Researcher: The binder covers a surface of helices and an adjoining strand, where hydrophobic side chains lie among acidic ones. The target is a plasmid stabilization protein from Alphaproteobacteria, and the binder is a nanobody, numbered sequentially along its chain.

Target sequence: MRLEFSPAADADLAGIASFIARDNVPRALTFVDELQASCERLLEYPQSGTPRSEIREGLRSKPHGSYVIFYDVGPQVVRIQRILHGARDIGAILSVS

Starting nanobody: EVQLVESGGGVVQPGGSLRLSCVASRIPFSRYLNAWYRQTPGNQRDWLATIFSIGVPFYADSVKGRFTVSRDNAKNTVYLQMNSLRPEDTALYYCRDQFRNYWGQGTLVTVSS

Structure prediction before any mutation:
Amino acid sequence: MRLEFSPAADADLAGIASFIARDNVPRALTFVDELQASCERLLEYPQSGTPRSEIREGLRSKPHGSYVIFYDVGPQVVRIQRILHGARDIGAILSVS
Amino acid sequence: EVQLVESGGGVVQPGGSLRLSCVASRIPFSRYLNAWYRQTPGNQRDWLATIFSIGVPFYADSVKGRFTVSRDNAKNTVYLQMNSLRPEDTALYYCRDQFRNYWGQGTLVTVSS
């Protein structure tokens, strides 16, 4: 089973890392390491996240600190769809995008 | 298993340039973060530059403006272009696959007259 990031999730991660790096480049790097490990654990337990079918069929979410990882599970793949700050209107963001 | 192979190191005069390459074997780099580090004897590895798969780079202050990191996903390769080299840039240079936390064996860069 492999881990994939959507183009939107890749942009999300780069944006978060850039924001942190404005004041603390070493922390931006450790944050990315921690987030990657959190995503890797989904390969072992792909169904562990919360179903979010109210947003989109098959979508699941997993918290990571103040962020939420949105993903779905395909044949032999876990696809990270978005990584969003938990205070945002996530449903509206995912529906528009 | 993933093997990272750095190349392009050598001896160069101050003010010179070198381009380092890092090629991943067996599995595509295609992961989301690749980085360059360097190490002098008796010291920790120092972070130099990082690049996301979408091409967004970050640099340490010590190399900003002189070094450029880039990637070619079709060739499964990450590059470090080093310009205006100084004697203090002499080190063993490593690439890192952050997603799998693999390191190469390094390529030596010597900057001396």
């Amino acid at each position: 089973m492999r881990l994939e990031f959507s183009p939107a999730a890749d942009a999300d991660l780069a944006g978060i890392a850039s924001f942190i790096a404005r004041d603390n480049v070493p922390r931006a790097l450790t944050f990315v390491d921690e987030l990657q490990a959190s995503c890797e654990r989904l390969l072992e337990y792909p169904q562990s996240g919360t179903p979010r079918s109210e947003i989109r069929e098959g979508l699941r979410s997993k918290p990571h600190g103040s962020y939420v990882i949105f993903y779905d599970v395909g044949p032999q793949v876990v696809r990270i769809q978005r990584i969003l700050h938990g205070a945002r209107d996530i449903g509206a963001i995912l529906s528009v995008s | 298993e993933v093997q990272l192979v750095e190349s392009g190191g050598g001896v160069v005069q101050p003010g010179g340039s070198l381009r380092l390459s890092c090629v991943a074997s067996r599995i595509p780099f295609s992961r989301y973060l690749n980085a360059w580090y360097r190490q002098t004897p008796g010291n920790q590895r120092d972070w130099l530059a990082t690049i996301f798969s979408i091409g967004v780079p970050f640099y340490a202050d010590s190399v900003k403006g002189r070094f450029t990191v880039s990637r070619d996903n079709a060739k499964n390769t990450v590059y470090l272009q080093m310009n205006s080299l100084r004697p203090e840039d002499t080190a063993l240079y490593y690439c890192r696959d952050q997603f799998r936390n693999y390191w190469g064996q390094g390529t030596l860069v010597t900057v001396s007259s």

Modeller: Both structures and outcomes are computed, so every change in binding described here is a prediction rather than a measurement. At the start, the binder's CDR2 loop lies against the helical surface, while CDR1 and CDR3 reach the strand. Each design is compared with the reference, the best design so far.

Researcher: What does L33R in CDR1 do?

Modeller: Predicted affinity rises sharply, and this becomes the reference. Binder Leu33 only grazes target Val32. Arginine packs against it, forms a salt bridge with target Asp33 and hydrogen-bonds to target Gln36. Its long, positively charged side chain seems to suit this mixed patch, even though binder Arg96 and Gln98 give up their bonds to target Asp33.

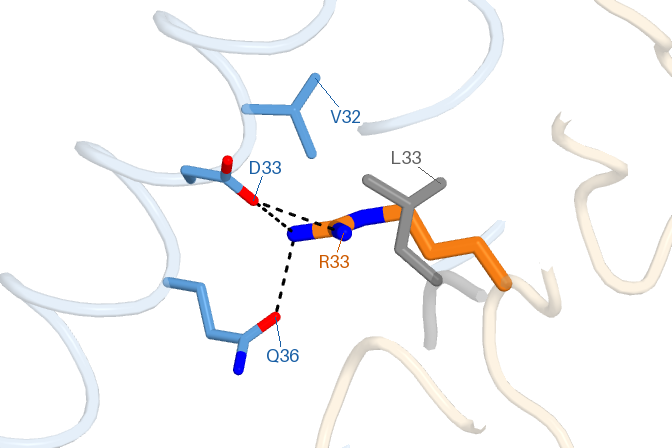
L33R is shown with the old side chain gray, the new one orange, and target Val32, Asp33 and Gln36 blue. In every panel, a dashed line is a polar contact in that particular model; the text goes by what most predictions agree on, which may be fewer bonds.

Researcher: And R31E, in the same loop?

Modeller: Computed binding goes down steeply. Binder Arg31 has little target contact, but glutamate puts a negative charge near target Glu4. Repulsion may shift the loop, since binder Arg33 also trades its salt bridge with target Asp33 for one with Asp10.

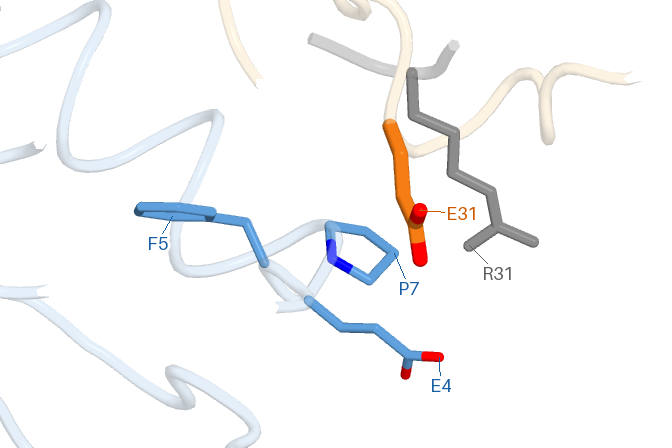
R31E is shown with target Glu4, Phe5 and Pro7.

Researcher: What about Y32R, next door?

Modeller: Predicted affinity is about the same, so the reference stays. Binder Tyr32 rests against target Phe5, whereas arginine finds no lasting partner, and binder Arg33 loses its hydrogen bond to target Gln36. Neither contact appears essential in this setting.

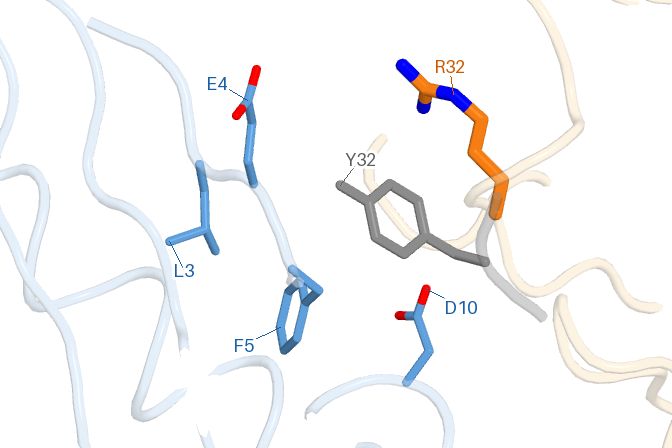
Y32R is shown with target Leu3, Glu4, Phe5 and Asp10.

Researcher: How does I54F in CDR2 fare with F99I and R100Y in CDR3?

Modeller: The predicted effect is strongly negative. In the reference, binder Ile54 covers target Ala11 and Ala14, binder Phe99 sits against target Leu3, Phe5 and Gln36, and binder Arg100 is peripheral. The new design cannot be placed reliably on the target, so no single swap can be blamed.

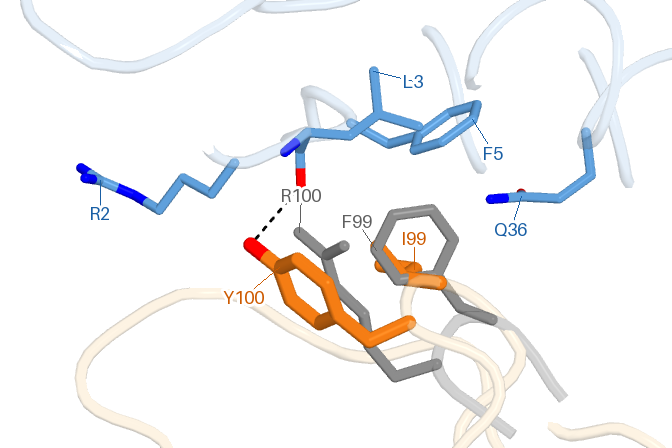
F99I and R100Y are shown with target Arg2, Leu3, Phe5 and Gln36.

Researcher: What happens with N34M in CDR1?

Modeller: Computed binding goes up, and Met34 joins Arg33 in the reference. Neither asparagine nor methionine makes steady contact with the target. Elsewhere, binder Phe58 gains packing with target Leu29 and binder Gln98 with target Gln36, while other contacts lapse. The benefit may be indirect, and the contacts do not settle its cause.

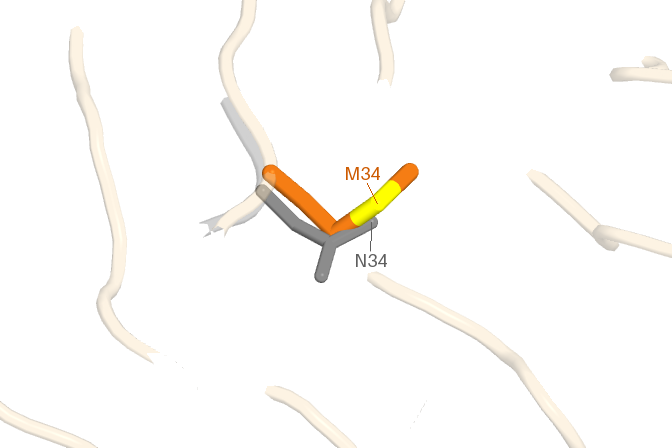
N34M is shown with no target residue close enough to be drawn.

Researcher: And R33T in CDR1?

Modeller: That design is predicted to bind far more weakly. Binder Arg33 bonds to target Asp33 and Gln36, while the threonine version has no dependable bound arrangement. A short, uncharged side chain presumably cannot replace those bonds.

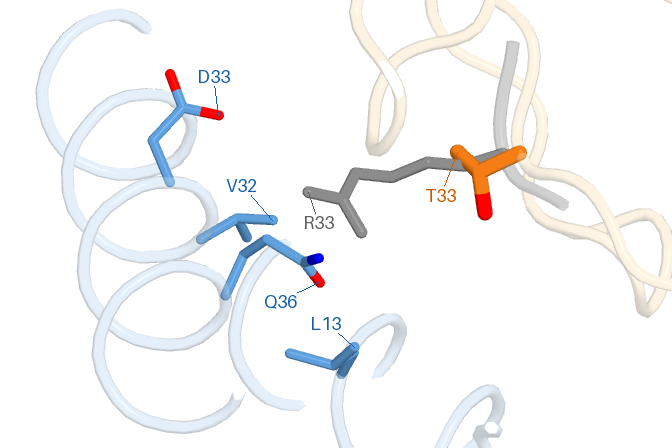
R33T is shown with target Leu13, Val32, Asp33 and Gln36.

Researcher: What about F29Y and R31L in CDR1, with Q98N in CDR3?

Modeller: Together they are expected to enhance affinity, and all three enter the reference. Binder Tyr29 lies against target Arg2 and Glu4, where phenylalanine had no lasting contact. Binder Leu31 has no steady partner, and Asn98 loses the hydrogen bonds that glutamine made to target Gln36. Meanwhile, binder Tyr32 gains packing and a hydrogen bond to the backbone at target Phe5. CDR1 may sit better along the strand, but no swap can be credited alone.

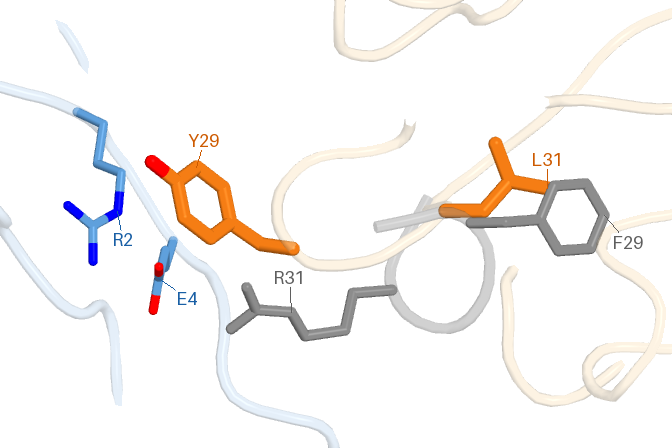
F29Y and R31L are shown with target Arg2 and Glu4, with the old binder laid onto the new pose.

Researcher: How do S53P and V56T in CDR2 fare with F99W in CDR3?

Modeller: Predicted affinity falls sharply. Proline has neither a hydroxyl nor a backbone NH, and binder Ser53's hydrogen bonds to target Asp10 disappear, although binder Thr56 now bonds there. Binder Trp99 meets target Glu40 instead of the Leu3, Phe5 and Gln36 patch, perhaps because it is too bulky. Either loss could matter.

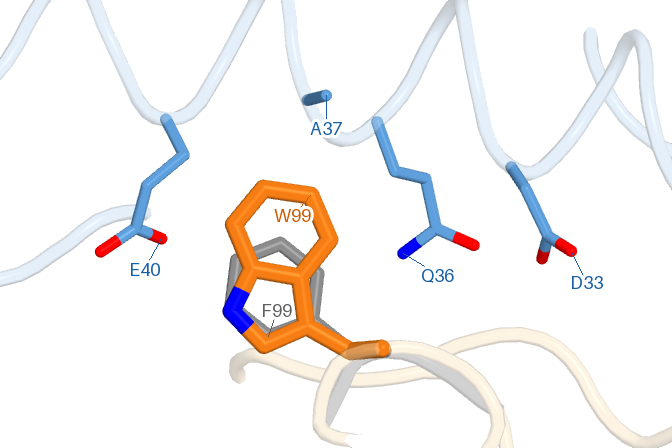
F99W is shown with target Asp33, Gln36, Ala37 and Glu40, with the old binder laid onto the new pose.

Researcher: And Y32F in CDR1, with S53A and F58N in CDR2?

Modeller: They are expected to reduce affinity greatly. The swaps remove hydroxyls from binder Tyr32 and Ser53, residues that hydrogen-bond to target Phe5 and Asp10 respectively, and the ring that covers target Ala17, Ser18 and Ala21. The new complex is too uncertain to show which loss counts most.

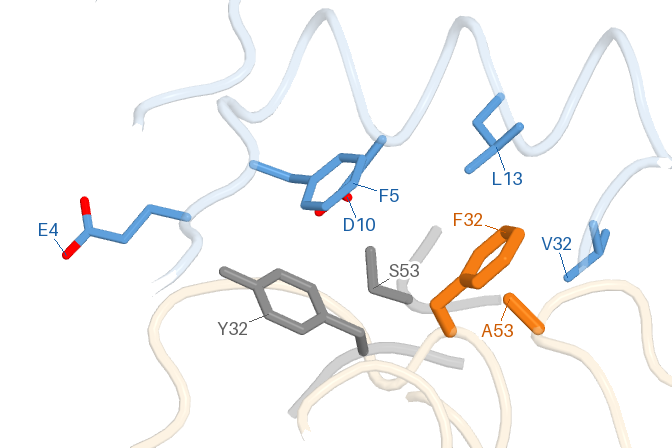
Y32F and S53A are shown with target Glu4, Phe5, Asp10 and Leu13.

Researcher: What does F52L in CDR2 do alone?

Modeller: Computed binding drops a long way. Binder Phe52 spans target Leu13, Ala14, Ala17 and Val32, and with leucine no reliable placement emerges. Leucine is still hydrophobic, so this patch probably needs the breadth of a flat ring.

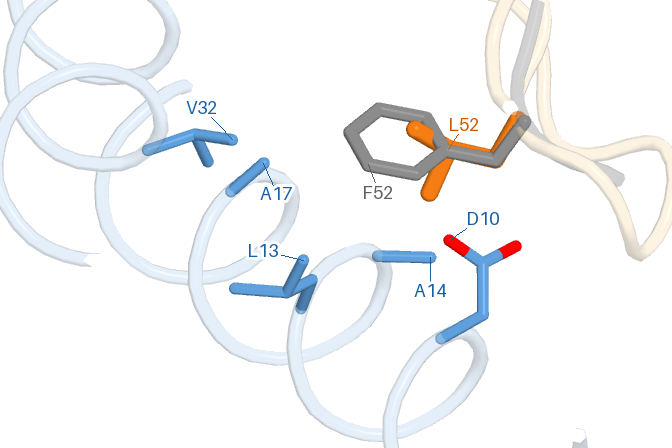
F52L is shown with target Leu13, Ala14, Ala17 and Val32, with the variant laid onto the earlier design's pose.

Researcher: What about F52M and S53D in CDR2, with F99K in CDR3?

Modeller: The predicted effect is large and negative. Binder Met52 keeps much of the ring's packing but misses target Ala17. Binder Asp53 faces target Asp10 with a like charge where serine offered hydrogen bonds. Binder Lys99 leaves phenylalanine's patch for a salt bridge with target Glu40, and CDR1 loses contacts along the strand. The new bridge apparently cannot compensate.

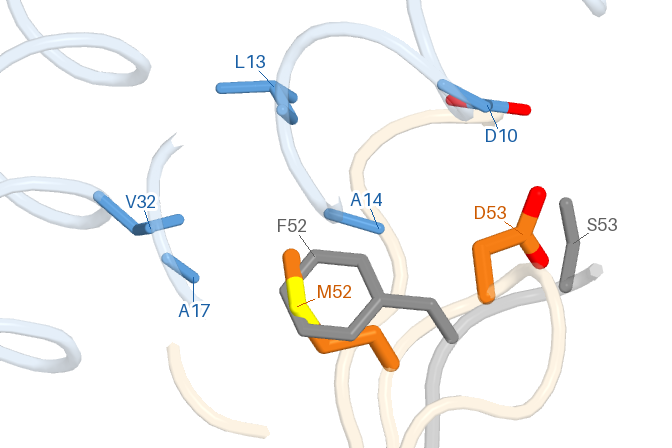
F52M and S53D are shown with target Asp10, Leu13, Ala14, Ala17 and Val32.

Researcher: And Y29S in CDR1?

Modeller: Computed binding hardly moves, and the reference keeps Tyr29. Serine only brushes target Glu4, giving up tyrosine's packing against Arg2 and Glu4. That packing therefore seems to contribute little, although it first appeared in an improved design.

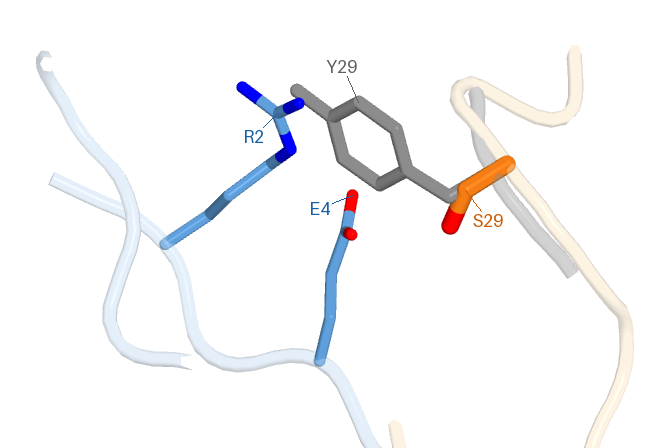
Y29S is shown with target Arg2 and Glu4.

Researcher: How does Y29H in CDR1 fare with I54K and V56M in CDR2?

Modeller: The predicted effect is roughly neutral, so none is kept. Binder His29 retains contact with target Glu4, and binder Met56 replaces valine against target Ala14. Binder Lys54 loses most of isoleucine's contact with target Ala11 and Ala14. These positions look tolerant, though opposing effects could cancel.

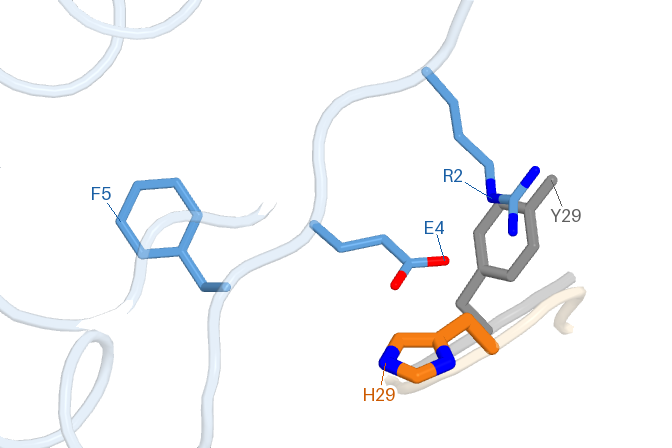
Y29H is shown with target Arg2, Glu4 and Phe5.

Researcher: What happens with F58A in CDR2?

Modeller: Predicted affinity falls steeply. Binder Phe58 lies across target Ala17, Ser18 and Ala21, whereas alanine merely skims target Val25. Binder Ser53 also loses its backbone hydrogen bond to target Asp10. The small residues on this stretch of helix probably leave room that a large side chain needs to fill.

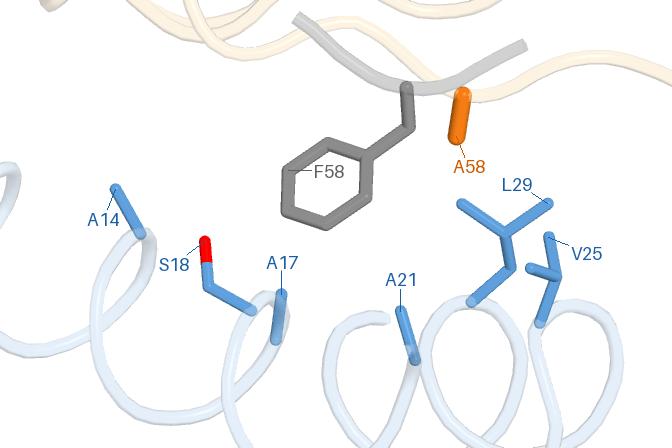
F58A is shown with target Ala17, Ser18, Ala21 and Val25.

Researcher: And R33L, restoring the starting residue in CDR1?

Modeller: This design is predicted to bind much more weakly. Leucine still packs against target Val32 but cannot bond to target Asp33 or Gln36, and binder Tyr29 loses its strand contacts. Since the local packing survives, arginine's advantage likely comes from its charged, hydrogen-bonding tip.

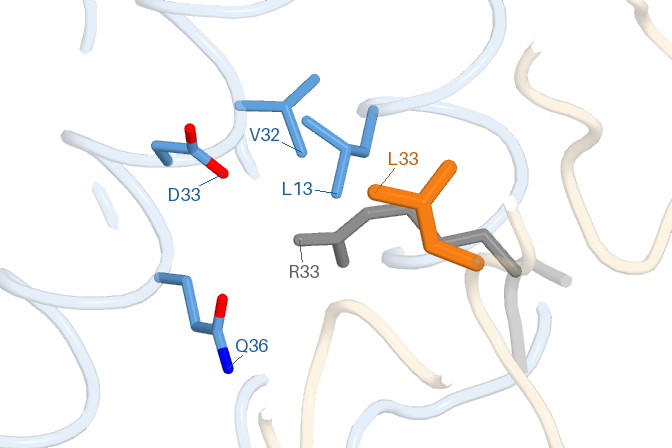
R33L is shown with target Leu13, Val32, Asp33 and Gln36.

Researcher: What about Y32F in CDR1, with F52L and V56A in CDR2?

Modeller: Computed binding goes down sharply, with no trustworthy bound arrangement. The swaps trim binder Tyr32 beside target Phe5, and binder Phe52 and Val56 around target Ala14. F52L alone has a similar result, so it could be sufficient here.

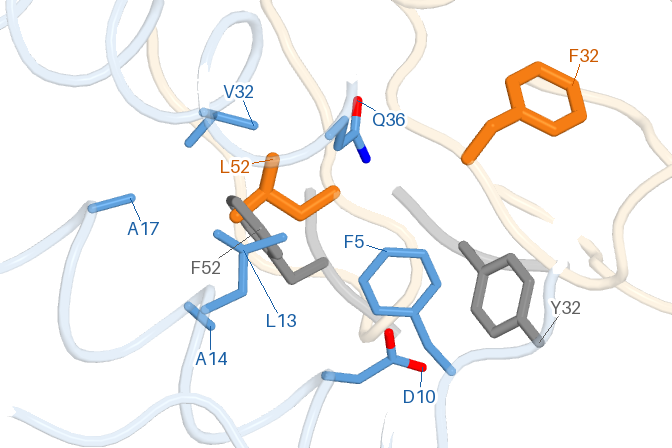
F52L and Y32F are shown with target Phe5, Leu13, Ala14, Ala17 and Val32.

Researcher: How does F52I in CDR2 fare?

Modeller: It is expected to reduce affinity by a wide margin. The ring's packing against target Leu13, Ala14, Ala17 and Val32 gives way to an uncertain placement. As with leucine, a branched hydrophobic side chain seems a poor substitute for phenylalanine's shape.

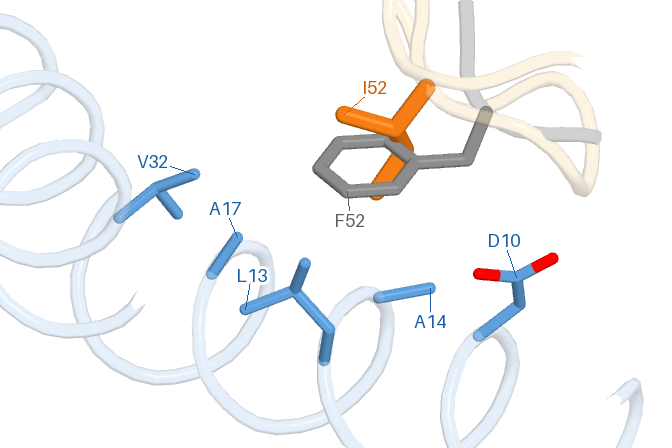
F52I is shown with target Leu13, Ala14, Ala17 and Val32.

Researcher: And Y32N and R33K in CDR1, with V56T in CDR2?

Modeller: Predicted affinity falls greatly. Binder Lys33 keeps the packing with target Val32 and the salt bridge to target Asp33, but not the bond to Gln36. Binder Asn32 bonds to that glutamine instead of target Phe5, and binder Thr56 has only glancing contact with target Ala14. Keeping the charge does not rescue this combination, but lysine's own effect is not isolated.

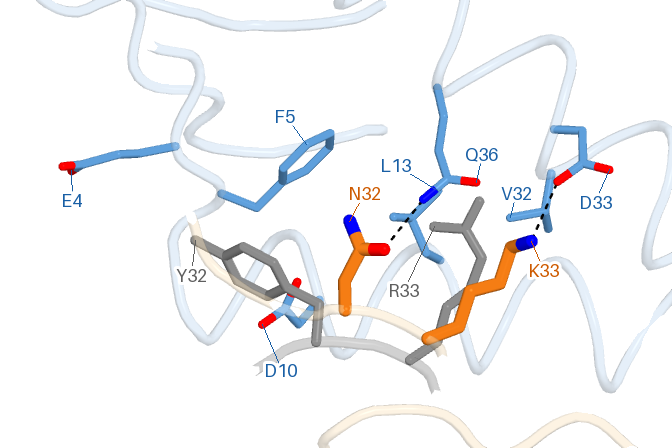
R33K and Y32N are shown with target Phe5, Val32, Asp33 and Gln36.

Researcher: What does Y29W in CDR1 do?

Modeller: Predicted affinity is essentially unchanged, and the reference stands. Tryptophan rests on target Arg2 and Glu4 as tyrosine does, so a larger ring seems to add nothing.

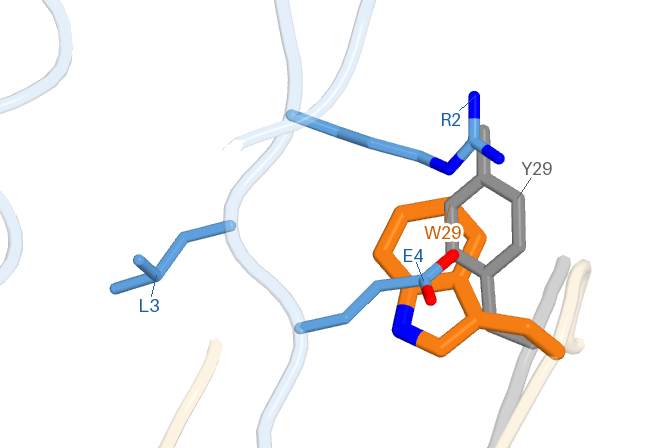
Y29W is shown with target Arg2, Leu3 and Glu4.

Researcher: Which design is best overall?

Modeller: The one carrying F29Y, R31L, L33R, N34M and Q98N. It is predicted to bind far more tightly than the starting nanobody, with a confidently modelled interface.

Its sequence: EVQLVESGGGVVQPGGSLRLSCVASRIPYSLYRMAWYRQTPGNQRDWLATIFSIGVPFYADSVKGRFTVSRDNAKNTVYLQMNSLRPEDTALYYCRDNFRNYWGQGTLVTVSS

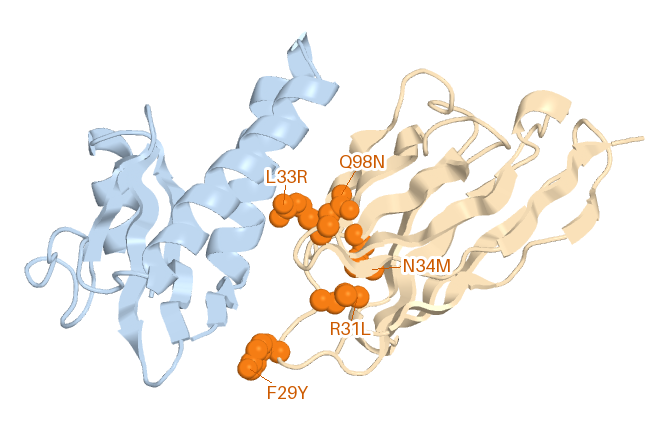
The whole final complex is shown with the target pale blue, the binder pale orange and the side chains that differ from the start as orange spheres.

Researcher: What does this target want from a binder?

Modeller: The predictions favor arginine at binder position 33, reaching across target Val32 to Asp33 and Gln36, and phenylalanines at binder positions 52 and 58, covering the helical surface from target Leu13 to Ala21. Single swaps support all three. They also favor a small hydrogen-bonding residue, binder Ser53, beside target Asp10, and binder Phe99 against target Leu3, Phe5 and Gln36, though that evidence comes from combined swaps. Binder Met34 appears to help indirectly, while position 29 accepts small and large side chains alike.

The predictions argue against replacing those rings with smaller side chains, removing the positive charge at binder position 33, or putting acidic residues near target Glu4 and, less certainly, Asp10.